User: The target is a winged helix-turn-helix transcriptional regulator from a Candidatus Saccharibacteria bacterium, possibly just one domain of it: MLDNLSEEELLIIHRGFYVFGDSTSLKILYELNKFGDKNFSDLRDHLNINPASLSKKLKVLIEVGLVVADRTHDNLRVFYSIGKHRRALRKFLESFEKISKQL

The starting nanobody is: QVQLVESGGGLVQAGDSLRLSCAASGRTSSLVAMGWFRQAPGKERERVASIIPIDDDTDYADSVKGRFTISRDNAKRTLYLQMNTLKPEDTAVYYCAANDEDEKDYWGQGTQVTVSS

Folding the sequences together gives this model.
Amino acid sequence: MLDNLSEEELLIIHRGFYVFGDSTSLKILYELNKFGDKNFSDLRDHLNINPASLSKKLKVLIEVGLVVADRTHDNLRVFYSIGKHRRALRKFLESFEKISKQL
Amino acid sequence: QVQLVESGGGLVQAGDSLRLSCAASGRTSSLVAMGWFRQAPGKERERVASIIPIDDDTDYADSVKGRFTISRDNAKRTLYLQMNTLKPEDTAVYYCAANDEDEKDYWGQGTQVTVSS
């Protein structure tokens, strides 16, 4: 039941569903899920996306908890990975794919 | 195309506090990470603290945990290092550093911090 959600909680949920309707955000999620952690330039080049768009998509993906940004211990290199709910995300995407193929 | 300028270093006594500032200019929106490094004479440069601008996640070297705090003011394009309970072993040149979307590193010229016993 989604009763008693704050306005802030509803906004976070709305942004999450918007992510799944956005083809670029889905490509980022599939890339990270399939190939593991990637830095910004690898994502940009592999997905052929301009830097400003990638940055905006990553910010939303991090805000909703689907992606995390992390770093190596000895430098300032940043990599992006799927958040701590990887199994739940995978099951959700598989279920959505099955439903979409029946439409 | 990013310039970093440190300030706030100096000579202090053991137990004192100092706050370092790093003013960033240029294409600062392209930065994916920022941090503070230090180098004492005859030693290798080491990371002291880092912050990821996208979520403000922070990380610290074990030797400074609980004493130092990294923070930033996005509106002023400034990175800070609050250094509390300073020890003589904290004596070093402190460098502001950043990494951008193309994996390019940027460094400031450094500011000297000297902690006398």
């Amino acid at each position: 039941m989604l009763d008693n959600l704050s306005e802030e909680e509803l906004l976070i949920i709305h942004r999450g569903f918007y992510v799944f309707g956005d083809s670029t955000s889905l490509k980022i999620l599939y890339e990270l899920n399939k190939f593991g952690d990637k830095n910004f330039s690898d994502l940009r080049d592999h997905l052929n996306i301009n830097p400003a768009s990638l940055s905006k998509k990553l910010k939303v993906l991090i805000e909703v908890g689907l992606v995390v940004a992390d770093r190596t211990h000895d430098n300032l290199r940043v990599f992006y990975s799927i958040g701590k709910h990887r199994r739940a995300l995978r099951k959700f995407l598989e279920s959505f794919e099955k439903i979409s193929k029946q439409l | 195309q990013v310039q970093l300028v440190e300030s706030g270093g100096g000579l202090v006594q053991a137990g004192d506090s100092l706050r370092l500032s790093c003013a960033a200019s240029g294409r600062t929106s392209s930065l994916v990470a920022m941090g503070w490094f230090r180098q004492a004479p005859g030693k290798e440069r080491e990371r002291v603290a880092s912050i990821i601008p996208i979520d403000d996640d922070t990380d610290y070297a074990d030797s400074v945990k609980g004493r130092f705090t990294i923070s930033r003011d996005n509106a002023k394009r400034t990175l800070y290092l609050q250094m509390n309970t300073l020890k003589p072993e904290d004596t070093a040149v402190y460098y502001c550093a950043a990494n951008d979307e193309d994996e390019k590193d940027y460094w400031g010229q450094g500011t000297q911090v000297t902690v006398s016993s």

Where do they meet?

Reply: The site spans the target's helical F40, R44, S55, L58, K59 and I62, its strand residues A69 to R71, V78 and Y80, and the loop running from H73 to R77. All three binder CDRs take part, along with framework F37 and R47. Numbering is sequential along each chain, not by an antibody scheme. Every structure and change in binding here comes from computation, not measurement.

Each round edits the reference, meaning the best design so far.

User: What does I52Y+D57W+E101N do?

Reply: In CDR2, I52 lies against the target's A69, D70, R71 and V78, and D57 forms a salt bridge and backbone hydrogen bond with R71. CDR3's E101 rests on target F40. Predicted affinity is about the same, so the reference stays. Both aromatics lean on R71, while N101 keeps F40 and adds a backbone hydrogen bond to target R44. Gains may offset losses.

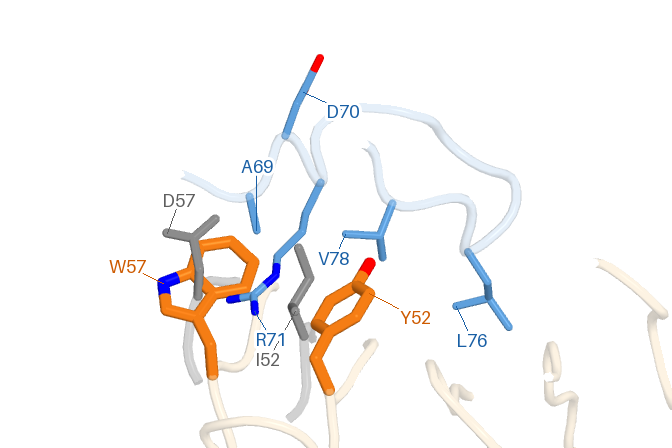
I52Y and D57W near target A69, R71 and V78, with old side chains gray, new ones orange and target residues blue. Throughout, dashed lines are the polar contacts of just the one model drawn; the description keeps to bonds found in a majority of the models.

User: And N99D?

Reply: N99, in CDR3, sits against the target's L76. The variant underperforms badly in silico, with no reliable pose. A negative charge may be costly beside that leucine.

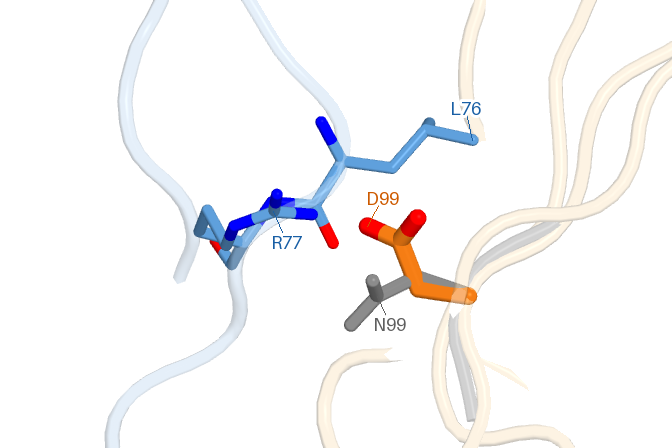
N99D overlaid on the earlier pose, beside target L76 and R77.

User: How about A33I+S50H+A97E?

Reply: CDR1's A33 contacts the target's L76, CDR3's A97 grazes it, and CDR2's S50 hydrogen-bonds to target R71. Predicted affinity is far lower, and the binding mode becomes uncertain. Three larger side chains may crowd the target's loop, though none can be singled out.

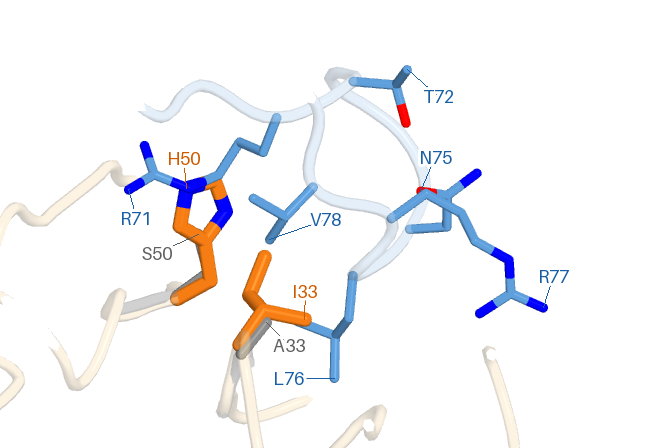
A33I and S50H overlaid on the earlier pose, near target R71 and L76.

User: What happens with G35A+S50Y+I52V?

Reply: CDR1's G35 brushes the target's L76, S50 bonds to its R71, and I52 covers the strands there. The combination is predicted to diminish binding. A35 still only brushes L76. Y50 contacts R71 and hydrogen-bonds to the target backbone at L76 and R77, but V52 keeps only R71, and binder D57 loses its backbone bond. The new contacts apparently fail to repay these losses.

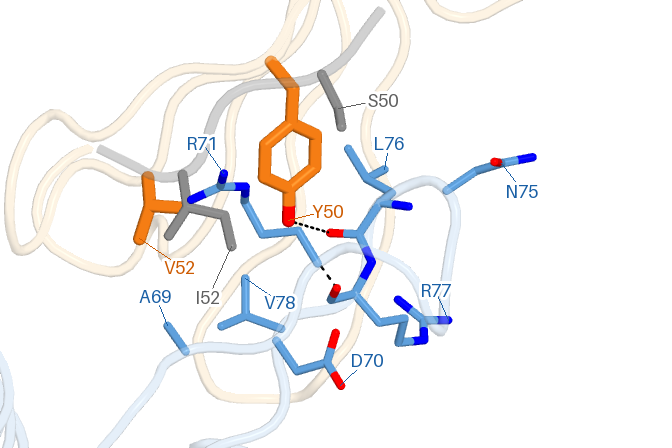
S50Y and I52V near target R71, L76, R77 and V78.

User: What about I54F?

Reply: I54, in CDR2, nestles against the target's L58, K59 and I62. This edit underperforms in silico. F54 keeps those partners and reaches target Y80, but binder R47 loses hydrogen bonds to the target's loop and I52 leaves V78. The bulkier ring probably shifts the binder's seating.

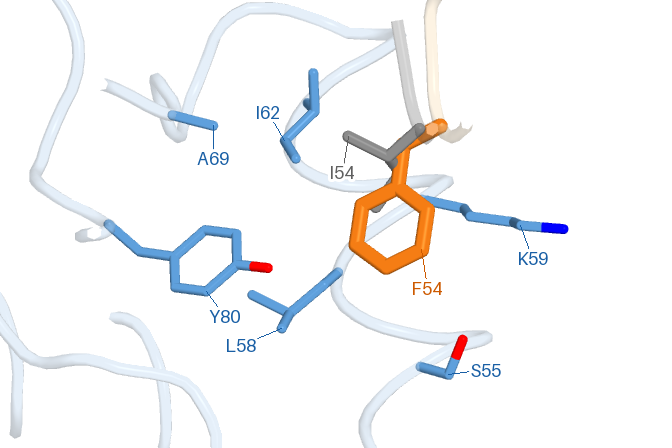
I54F among target L58, K59, I62 and Y80.

User: How does N99A fare?

Reply: It shortens the asparagine lying against target L76. Predicted affinity falls steeply, and no dependable complex emerges. Since alanine and aspartate both fare poorly, charge cannot be the whole explanation; asparagine's size and neutral amide may both matter.

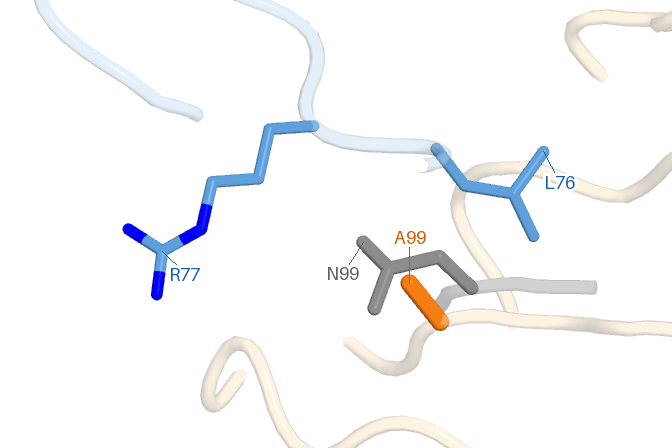
N99A beside target L76 and R77.

User: And D57N+E101R+D102N?

Reply: Binder D57 and D102 form salt bridges with target R71 and R44 respectively, and E101 touches F40. Predicted binding is essentially unchanged, and the edits are not kept. N57 retains the backbone bond to R71, R101 stays on F40, and N102 hydrogen-bonds to R44. Neither salt bridge seems indispensable in this combination.

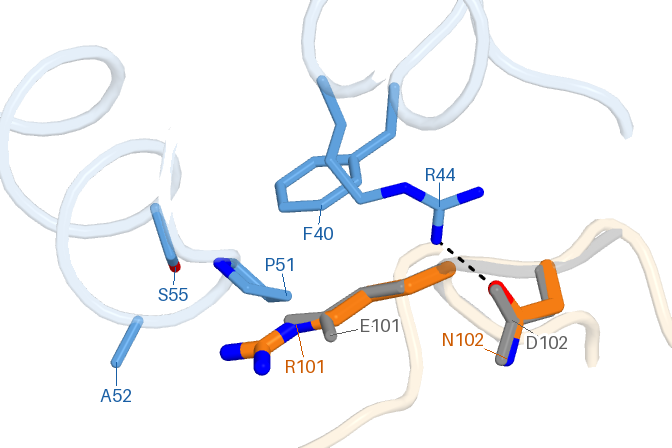
E101R and D102N near target F40 and R44.

User: What comes of I54V+A98P+E103D?

Reply: I54 meets the target's helix around L58. In CDR3, A98 skims target L76, while E103 hydrogen-bonds to N39 and pairs with R77. The set is predicted to diminish binding sharply, leaving no trustworthy pose. Shorter side chains could lose reach, or proline could distort CDR3; this round cannot separate them.

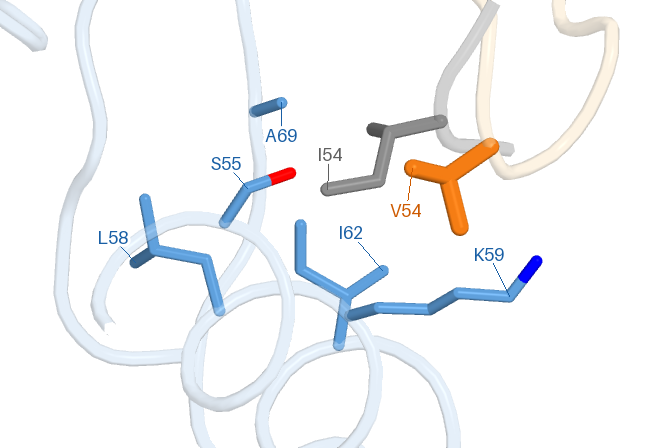
I54V overlaid on the earlier pose, facing target L58, K59 and I62.

User: What does E101Y give?

Reply: E101 rests on the target's F40. With tyrosine, the design performs about level in silico, so the reference stands. Y101 contacts F40 and also target P51, while binder V32 moves from V78 to F40. The position appears tolerant, with no clear reward for a ring.

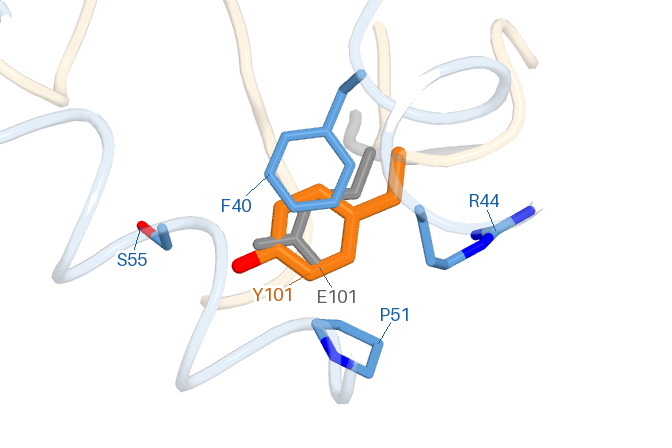
E101Y beside target F40 and P51.

User: How about D55N?

Reply: CDR2's D55 makes only glancing contact with the target's I62. The variant outperforms in silico and becomes the reference. N55 touches I62 just as lightly, so contacts don't explain the gain. Removing a charge near a hydrophobic patch may help.

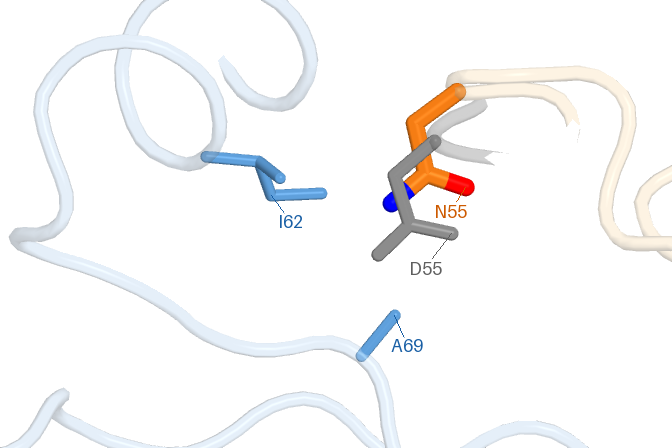
D55N near target I62 and A69.

User: And D57Q?

Reply: D57 holds the target's R71 through a salt bridge and a backbone hydrogen bond. Predicted affinity is lower than the reference's. Q57 gives up R71 and bonds to the backbone of target A69, while binder R47 loses its bond to N75. Tryptophan and asparagine both stayed on R71 in their combinations, suggesting that this contact matters more than the charge.

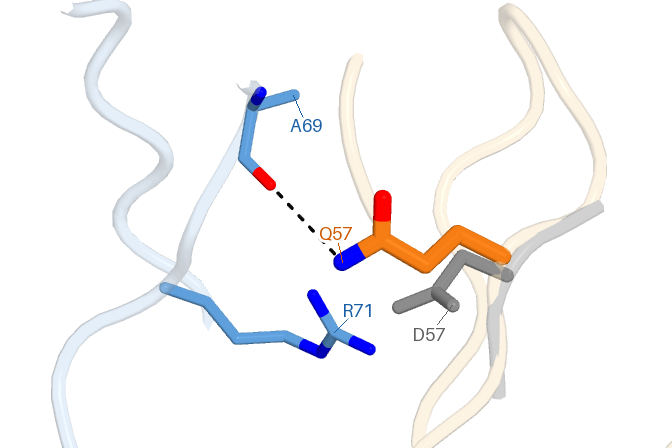
D57Q near target A69 and R71.

User: What happens with I52P?

Reply: In the current reference, I52 lies across target A69, R71 and V78. Proline underperforms by a wide margin in silico, with no convincing placement on the target. It probably both removes packing and strains the CDR2 backbone.

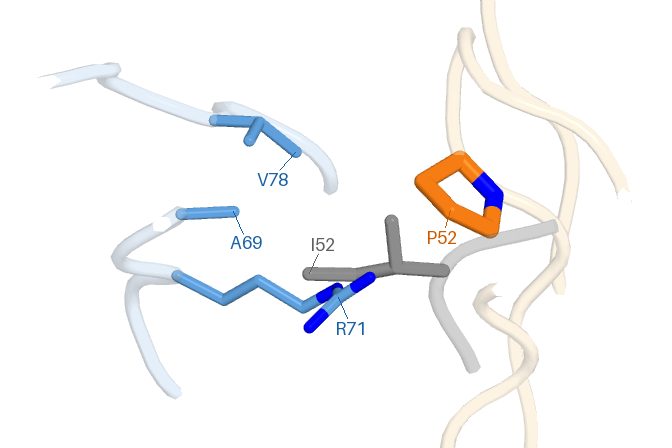
I52P near target A69, R71 and V78.

User: What about E103S?

Reply: E103 contacts and hydrogen-bonds to target N39, and holds R77 by a salt bridge and a backbone bond. Predicted affinity hardly moves, and the reference is retained. S103 keeps just the hydrogen bond to N39, so this link to R77 looks dispensable, perhaps because binder D105 also pairs with that arginine.

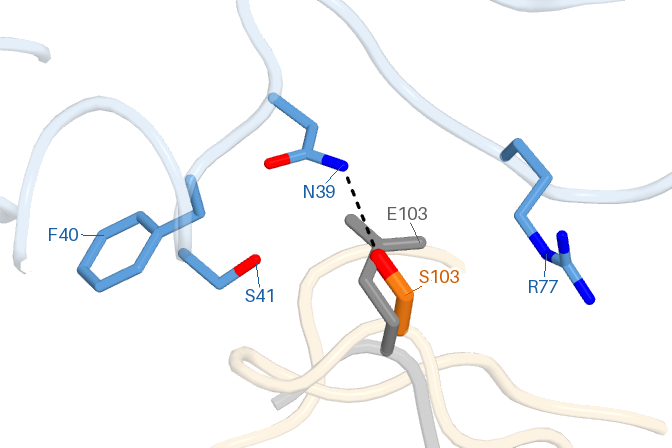
E103S near target N39 and R77.

User: How does I54E fare?

Reply: I54 sits against target L58, I62 and the lysine K59. The edit is predicted to diminish binding greatly, and the pose becomes unreliable. Despite the nearby positive charge, the patch seems to need a hydrophobic partner. Together with the phenylalanine result, that points to a mid-sized aliphatic side chain.

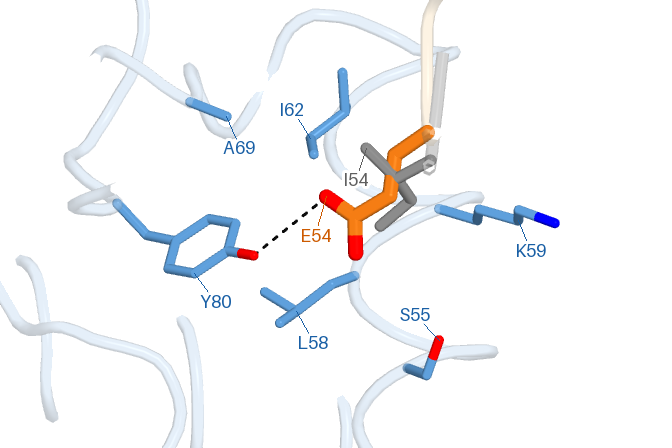
I54E facing target L58, K59 and I62.

User: And G35L+S50R+N99H?

Reply: G35 and N99 border the target's L76, and S50 bonds to its R71. Predicted affinity is much lower, with no settled pose. Added bulk around L76 or repulsion between the arginines could contribute, as could simply losing N99.

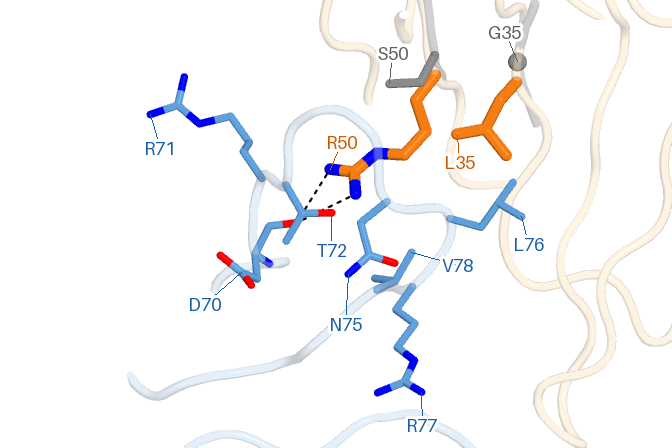
S50R and G35L near target R71 and L76.

User: What does V32E+P53L+E101Q do?

Reply: CDR1's V32 and CDR3's E101 both touch target F40 in the reference, while CDR2's P53 has no steady partner. These edits are predicted to boost binding, and they form the new reference. E32 lies against target F40, V78 and Y80 and hydrogen-bonds to Y80. Q101 keeps F40 and hydrogen-bonds to target S55, while L53 has no steady partner either. The added hydrogen bonds plausibly help, but no edit is isolated.

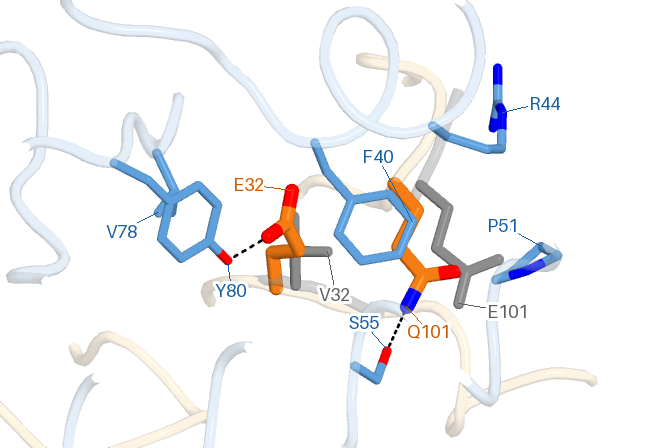
E101Q and V32E near target F40, S55, V78 and Y80.

User: How about I52E+D102Y+E103S?

Reply: I52 covers target A69, D70, R71 and V78, D102 pairs with R44, and E103 engages N39 and R77. The variant underperforms heavily in silico and has no credible pose. E103S alone was tolerated earlier, so suspicion leans toward the charge at 52 or the ring at 102, without deciding between them.

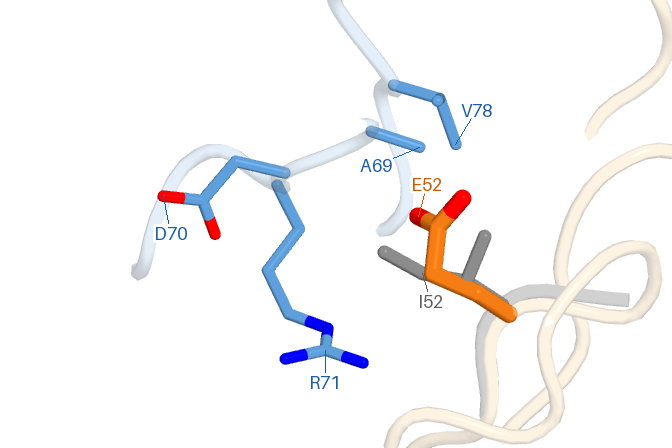
I52E overlaid on the earlier pose, near target A69, D70, R71 and V78.

User: Which design comes out best, and what does this target want?

Reply: The best carries V32E+P53L+D55N+E101Q, with a confidently modelled interface and far higher predicted affinity than the start: QVQLVESGGGLVQAGDSLRLSCAASGRTSSLEAMGWFRQAPGKERERVASIILINDDTDYADSVKGRFTISRDNAKRTLYLQMNTLKPEDTAVYYCAANDQDEKDYWGQGTQVTVSS

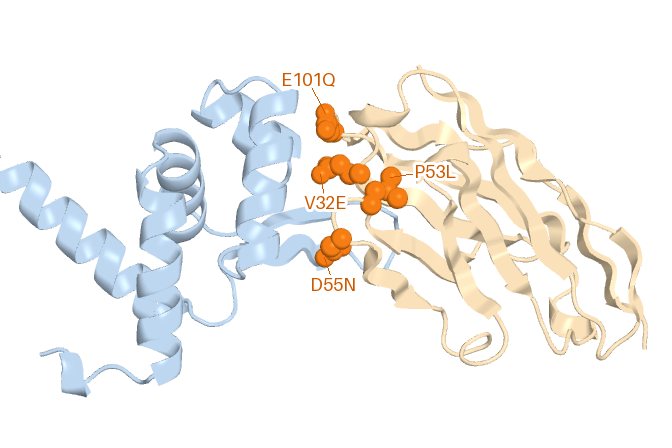
The final complex, with the target pale blue, the binder pale orange and side chains that differ from the start as orange spheres.

The predictions favor isoleucine at binder 54 against target L58, K59 and I62, isoleucine at 52 across the strands, and asparagine at 99 beside L76. They favor keeping binder 57 in contact with target R71, and neutral asparagine over aspartate at 55. Small residues at binder 33, 35, 50 and 97 look safest, though these changed only in combinations.

The best design also has E32 and Q101 hydrogen-bonding to target Y80 and S55, favored only as a set with L53. Binder 101 accepts varied side chains, and the salt bridges from 102 and 103 appear negotiable. The predictions disfavor charge or an aromatic ring at 54, proline at 52, glutamine at 57, replacing N99 and, more tentatively, crowding the target's L76.